Engineer: The target is a UPF0033 domain-containing protein from Pseudomonadota: MFPSMTMIRLDLTGLKCPLPTLKTRKALQSLKAGERLEVCCTDPLAVIDIPNLIRETGDRVEIVDRSDRGILFLIEKTGQAG

The starting binder is a nanobody, numbered sequentially: QVQLQESGGGLVQPGSSLRLSCAASGFNIENYDLHWVRQAPGKGPEWVSSINSDGDTTNYATSVKGRFSISRDNPSKTLYLQMNSLRPEDSAVYYCAADKPKKGEYYRVKFEYRGQGTQVTVSS

The predicted pose of the binder on its target:
């Protein structure tokens, strides 16, 4: 039986700075604490820009997959005060 | 009626290879992102790999990158997972799923079509 799992995706492939950061920030405002967001990017600057954004917001980020064709981030919305 | 059916699982030794197939029936896969998910006994489900509808964008979980390869053949309505260098921690029931993508917006993946599962067991 197919397992119960939640995936929330944001496909930013083809978009360039500053759009990936702007759209990720907007999506984070809509997430509840504990929710995870998969962000897919092709802009090479995203490897710097997305982690910097997430450090600023206080959420968690992991690079799940990275290749010449793109970068997949996993972002977890924290339940931090504020 | 089953709309996605996996096959190719089995019992193998560590270091072996297996190729999983996922056959679609009753719908065309060409406009869907396709996914492999696995679940080991007593553990939560784990996303393994995805391939987008155009076939050019593939993604892998860190635990399988470099060992697994996802592919699709839209004319035969089939999704594949080539699993090389298998390890005991890869033992799980593997499921395929299909979902319609949305570009530029966040969305909750609905897994509109869901597979039945195929058991992979890696043991000496």
């Amino acid at each position: 039986m197919f397992p119960s799992m939640t995936m929330i995706r944001l496909d930013l492939t083809g978009l360039k700075c500053p759009l990936p950061t702007l759209k990720t920030r907007k999506a984070l405002q809509s997430l509840k604490a504990g929710e995870r967001l998969e962000v897919c990017c092709t802009d090479p600057l995203a490897v710097i820009d997305i982690p910097n954004l997430i450090r600023e917001t206080g959420d968690r980020v992991e690079i799940v997959d990275r290749s010449d064709r793109g970068i997949l981030f996993l972002i977890e919305k924290t339940g931090q005060a504020g | 009626q089953v709309q996605l059916q996996e096959s190719g699982g089995g019992l193998v030794q560590p270091g072996s290879s297996l190729r999983l197939s996922c056959a679609a029936s009753g719908f065309n896969i060409e406009n869907y992102d396709l996914h492999w998910v696995r679940q080991a006994p007593g553990k939560g489900p784990e996303w393994v790999s995805s391939i987008n509808s155009d076939g050019d964008t593939t993604n892998y979980a860190t635990s399988v990158k470099g060992r697994f390869s996802i592919s699709r053949d839209n004319p035969s309505k089939t999704l594949y997972l080539q699993m090389n260098s298998l390890r005991p921690e890869d033992s799980a029931v593997y499921y395929c799923a299909a979902d319609k993508p949305k570009k530029g917006e966040y969305y909750r993946v609905k897994f509109e079509y869901r597979g039945q599962g195929t058991q992979v067991t890696v043991s000496s």

Where do they meet?

Analyst: The binder's CDR3 runs along the target from Met7 to Asp11, CDR2 faces target Asp65 to Leu72, and the framework covers the target's N-terminal tail. All structures, gains and losses here are computed, not measured.

Engineer: Binder Asp33 forms a salt bridge with target Arg9, and Asp56's backbone hydrogen-bonds to target Arg69. Is weaker binding predicted for Asp33Trp + Asp56Ser?

Analyst: Yes, much weaker binding is predicted, with no reliable pose. Lost charge pairing may contribute, but neither substitution is isolated.

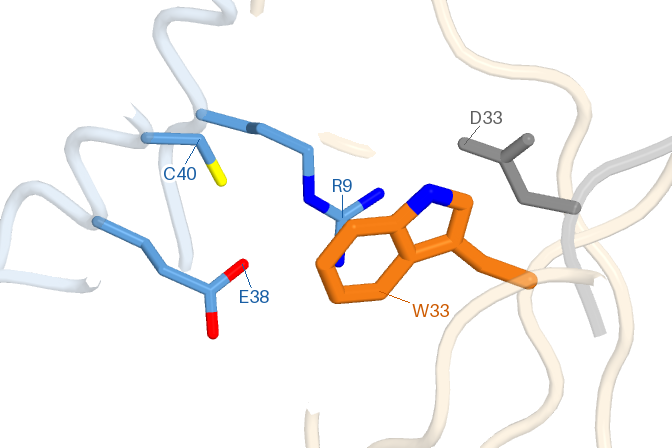
Asp33Trp near target Arg9, Glu38 and Cys40, with the old side chain gray, the new orange and target residues blue. Throughout, dashed lines are the polar contacts of just the one model drawn; some don't hold up in repeat predictions, and the text doesn't count them.

Engineer: Binder Arg108 touches target Ile8 and pairs with Glu35. True or false: Asp56Ala + Arg108Lys would outperform the starting design.

Analyst: False, it is predicted to underperform. Ala56 only grazes target Arg69, and Lys108 shifts to target Thr6. Positive charge alone apparently does not preserve the salt bridge.

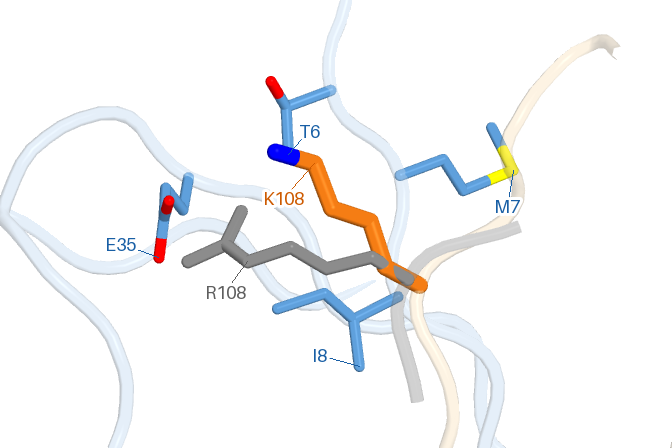
Arg108Lys near target Thr6, Ile8 and Glu35.

Engineer: Binder Tyr106 nestles among target Ile8, Leu10, Ala27 and Ser30. Does Tyr106Trp + Arg108Phe improve predicted affinity?

Analyst: No, predicted affinity drops sharply, and the pose is uncertain. Tryptophan may crowd this patch between strand and helix, while phenylalanine cannot form the salt bridge.

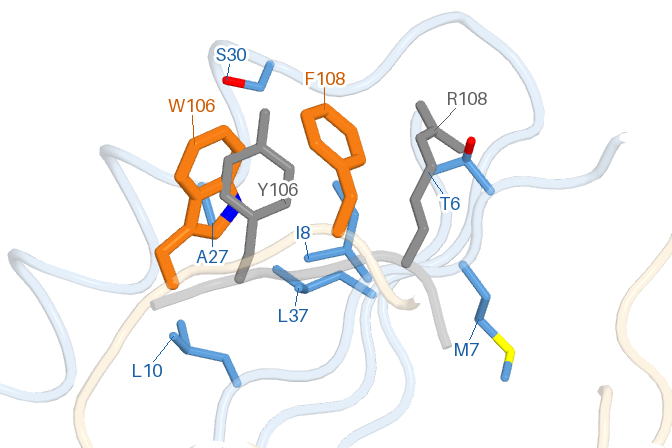
Tyr106Trp + Arg108Phe near target Ile8, Leu10, Ala27 and Ser30.

Engineer: In CDR1, Asn28 has no steady partner, whereas Asp33 has target Arg9. Is Asn28Thr + Asp33Asn expected to bind less well?

Analyst: Yes, far weaker binding is expected. No dependable pose emerges. Asparagine keeps aspartate's size without its charge, perhaps offering nothing to replace the salt bridge.

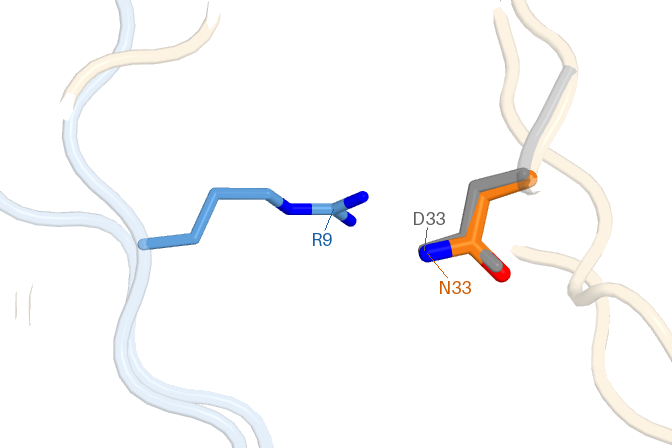
Asp33Asn, overlaid on the earlier design's pose, beside target Arg9.

Engineer: True or false: Asp33Asn + Asp56Ser, changing the partners of target Arg9 and Arg69, is predicted to bind better.

Analyst: False, it is modelled to bind worse, with its placement unresolved. Removing two acids near target arginines plausibly reduces attraction.

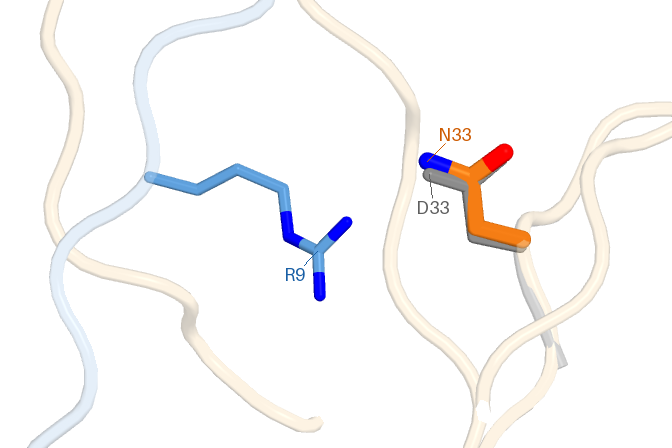
Asp33Asn beside target Arg9.

Engineer: Binder Asn59 rests on target Leu72, and Ala97 on target Phe2. Does Asn59Ser + Ala97Tyr improve computed affinity?

Analyst: No, computed affinity falls steeply. Without a trustworthy pose, I can only suggest that tyrosine crowds the target's tail or that serine loses packing.

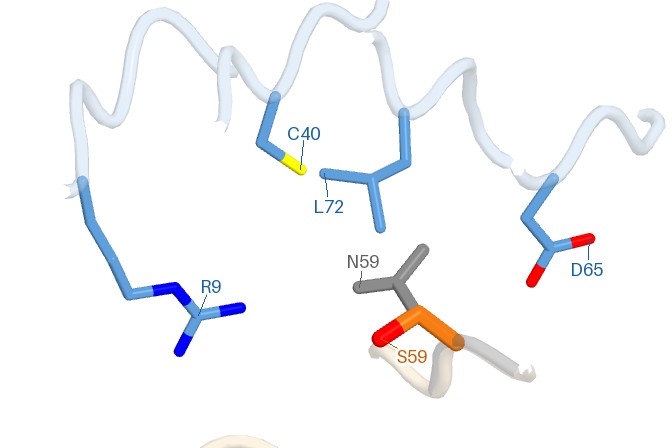
Asn59Ser, overlaid on the earlier design's pose, near target Cys40, Asp65 and Leu72.

Engineer: Is weaker binding predicted for Asp56Ser + Arg108Ile, replacing the partners of target Arg69 and Glu35?

Analyst: Yes, a large loss is predicted, and the pose is unclear. Isoleucine might suit target Ile8, but cannot pair with Glu35.

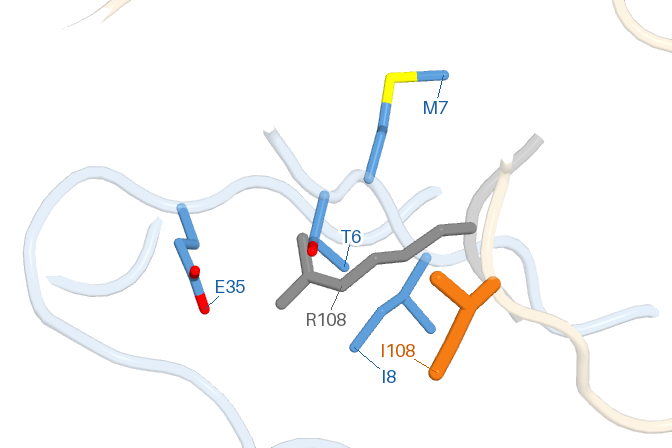
Arg108Ile near target Thr6, Ile8 and Glu35.

Engineer: True or false: Asp56Tyr + Arg108Leu, at those same contacts, would outperform the starting design.

Analyst: False, weaker binding is predicted, again without a settled pose. Every replacement of binder Arg108 accompanies a loss, suggesting that arginine matters, though it never changes alone.

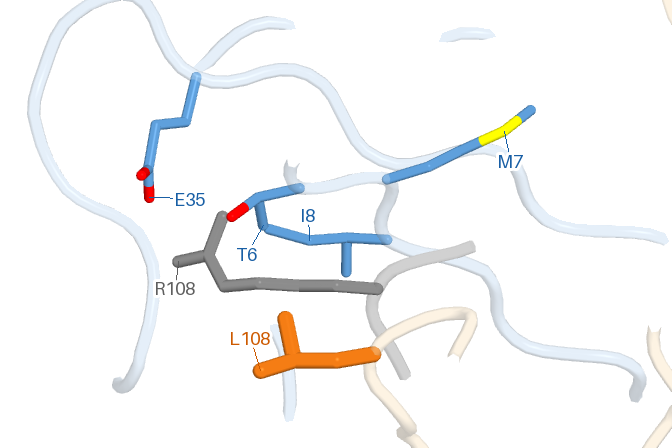
Arg108Leu near target Thr6, Ile8 and Glu35.

Engineer: Binder Glu105 skims target Arg9 to Asp11, while Tyr107 lies against target Arg9 and bonds to its backbone. Does Glu105Tyr + Tyr107Glu improve modelled affinity?

Analyst: No, predicted affinity drops greatly, leaving no reliable pose. An acid near target Arg9 may be a poor exchange for aromatic packing.

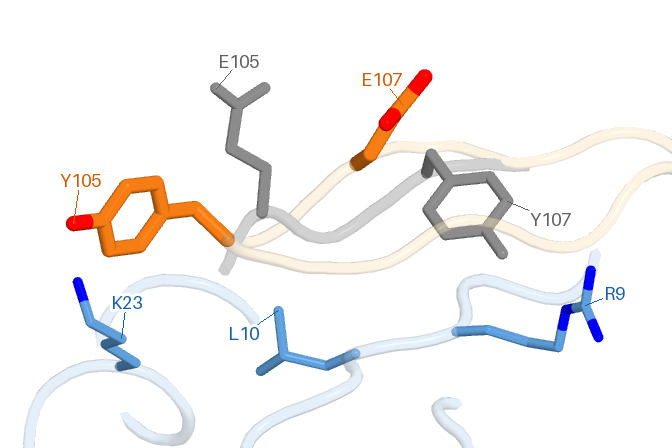
Glu105Tyr + Tyr107Glu near target Arg9, Leu10 and Lys23.

Engineer: Binder Thr57 just brushes target Arg69, and Asp99 has no steady contact. Is Thr57Leu + Asp99Glu expected to bind less well?

Analyst: No, better binding is expected, and this becomes the best design so far. Leu57 packs against target Asp65, Arg66, Gly70 and Ile71, and Glu99 forms a salt bridge with target Arg9. Both probably benefit from longer reach. The pose shifts: binder Asp54 pairs with target Arg69 and Ser50 bonds to target Arg9, while binder Lys65 loses its salt bridge and Tyr95 some tail contacts.

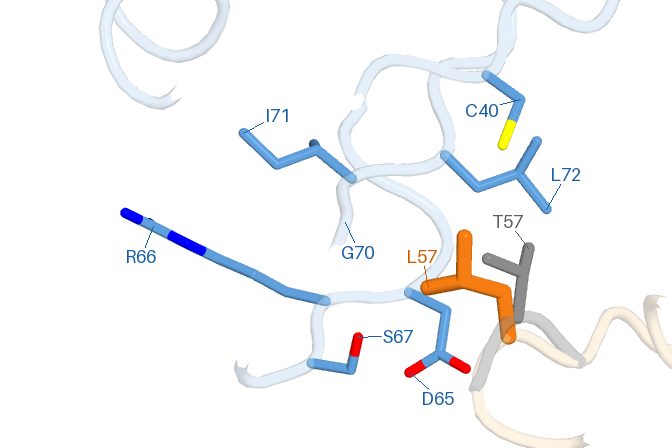
Thr57Leu, with the old binder overlaid on the new pose, near target Asp65, Arg66, Gly70 and Ile71.

Engineer: In that design, Asp56 hydrogen-bonds to target Ser67, beside Leu57's patch. True or false: adding Asp56Ser + Leu57Val would improve predicted binding.

Analyst: False, it is predicted to underperform badly. Ser56 has no steady partner, Val57 scarcely reaches target Arg69, and the shifted pose loses binder Asp54's salt bridge. Valine may be too short.

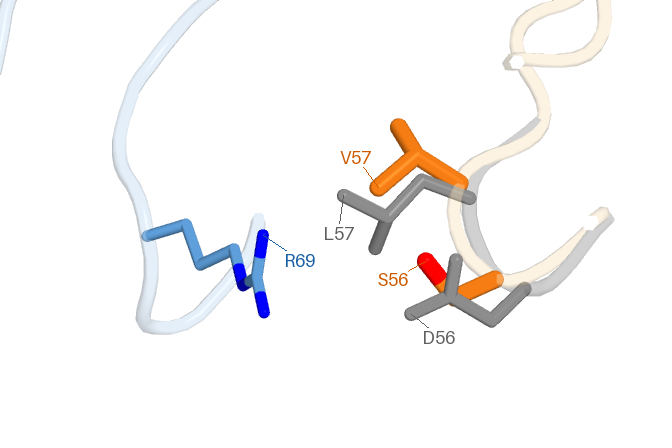
Asp56Ser + Leu57Val, with the old binder overlaid on the new pose, near target Arg69.

Engineer: Binder Asn59 now bonds to target Glu38 and touches Val64, while binder Lys102 grazes target Asp11. Does Asn59Pro + Lys102Leu improve predicted affinity?

Analyst: No, modelled affinity drops sharply, with no clear pose. Proline lacks asparagine's hydrogen-bonding amide and may distort the binder's strand.

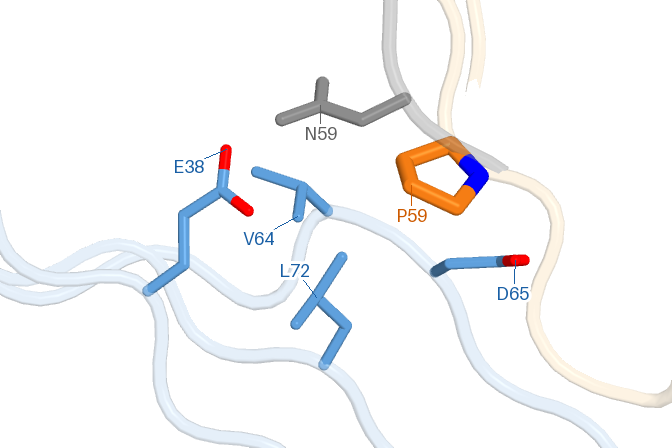
Asn59Pro near target Glu38, Val64, Asp65 and Leu72.

Engineer: Binder Tyr106 contacts target Ile8, Ala27, Ser30 and Leu37, and binder Phe111 covers target Phe2 and Met5. Is weaker binding predicted for Tyr106Gln + Phe111Met?

Analyst: Yes, much weaker binding is predicted. The placement is uncertain, but these largely nonpolar patches may prefer rings to flexible side chains.

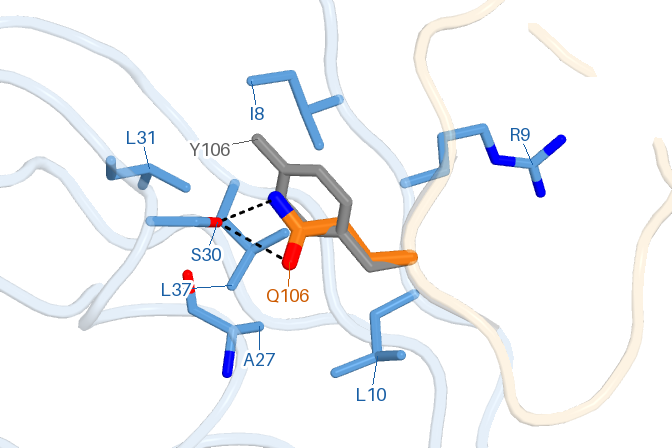
Tyr106Gln near target Ile8, Ala27, Ser30 and Leu37.

Engineer: Binder Glu99 pairs with target Arg9, and Lys102 hardly meets target Asp11. True or false: Glu99Asp + Lys102Ser would outperform the best design so far.

Analyst: False, it is predicted to bind worse. Ser102 remains marginal, while Asp99 and binder Ser50 lose their bonds to target Arg9. Aspartate is probably one methylene too short.

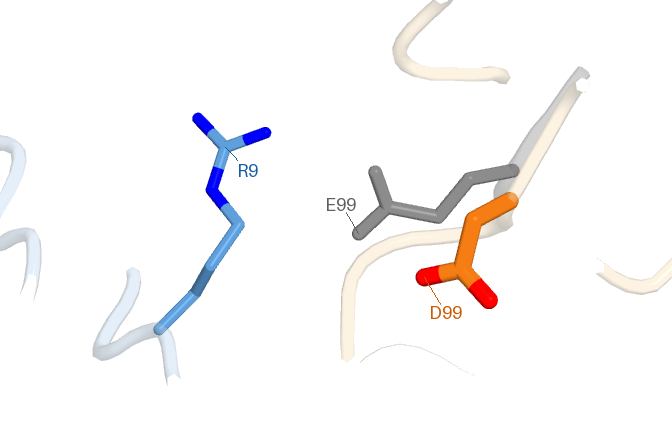
Glu99Asp beside target Arg9.

Engineer: Binder Asp56 holds target Ser67, and Leu57 lies against the same target hairpin. Does Asp56Trp + Leu57Ile improve computed affinity?

Analyst: No, predicted affinity drops. Trp56 reaches target Thr13, Thr42, Arg69 and Gly70, and Ile57 moves to target Cys40 and Leu72. That packing may not repay losing the hydrogen bond and binder Asp54's salt bridge.

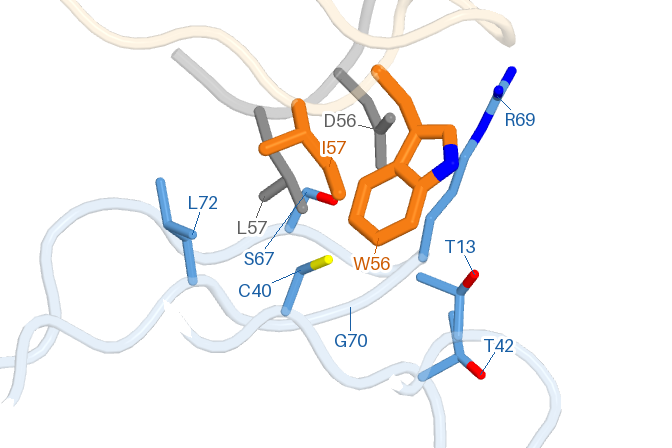
Asp56Trp + Leu57Ile near target Thr13, Cys40, Ser67, Arg69 and Leu72.

Engineer: Binder Asp33 still pairs with target Arg9, and Val109 touches target Met7 and Arg9. Is Asp33Trp + Val109Ile expected to bind less well?

Analyst: No, better binding is expected, and both substitutions are kept. Trp33 packs against target Arg9, Cys40 and Leu72. Ile109 retains valine's contacts, including a backbone bond to target Met7, and adds target Met5, although binder Val37, Trp47 and Ser50 lose contacts. Unlike in the first trial, binder Asp56 remains and Glu99 pairs with target Arg9, perhaps freeing position 33 for packing. Neither substitution can be credited alone.

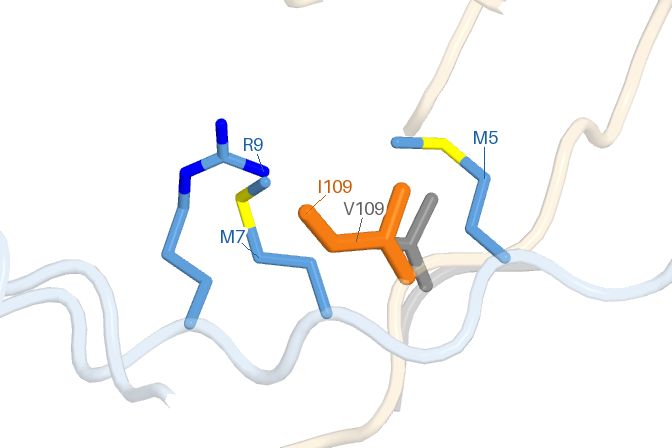
Val109Ile near target Met5, Met7 and Arg9.

Engineer: Which design is best overall?

Analyst: The one carrying Asp33Trp + Thr57Leu + Asp99Glu + Val109Ile, which has a confidently modelled interface and is predicted to bind far better than the start: QVQLQESGGGLVQPGSSLRLSCAASGFNIENYWLHWVRQAPGKGPEWVSSINSDGDLTNYATSVKGRFSISRDNPSKTLYLQMNSLRPEDSAVYYCAAEKPKKGEYYRIKFEYRGQGTQVTVSS

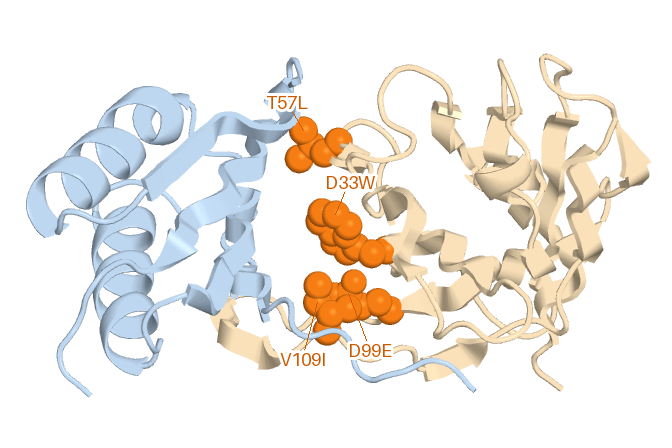
The final complex, with the target pale blue, the binder pale orange and side chains that differ from the start as orange spheres.

Engineer: What does this target want from a binder?

Analyst: The predictions favor surrounding target Arg9 with a long acid at binder position 99 and packing from Trp33, Tyr107 and Ile109, while CDR3 pairs with the target's backbone. They favor aromatics at binder 106, between target strand and helix, and at 111, against the tail. CDR2 does best with leucine at 57 amid polar Asp54, Asp56 and Asn59, which engage target Arg69, Ser67 and Glu38 respectively.

They disfavor shortening binder 57 or 99, replacing Asp56 or Arg108, stripping CDR3's rings, adding bulk at 97 or 106, proline at 59, and removing Asp33's charge without another acid for target Arg9. Since every trial pairs two substitutions, each single-position preference remains an inference.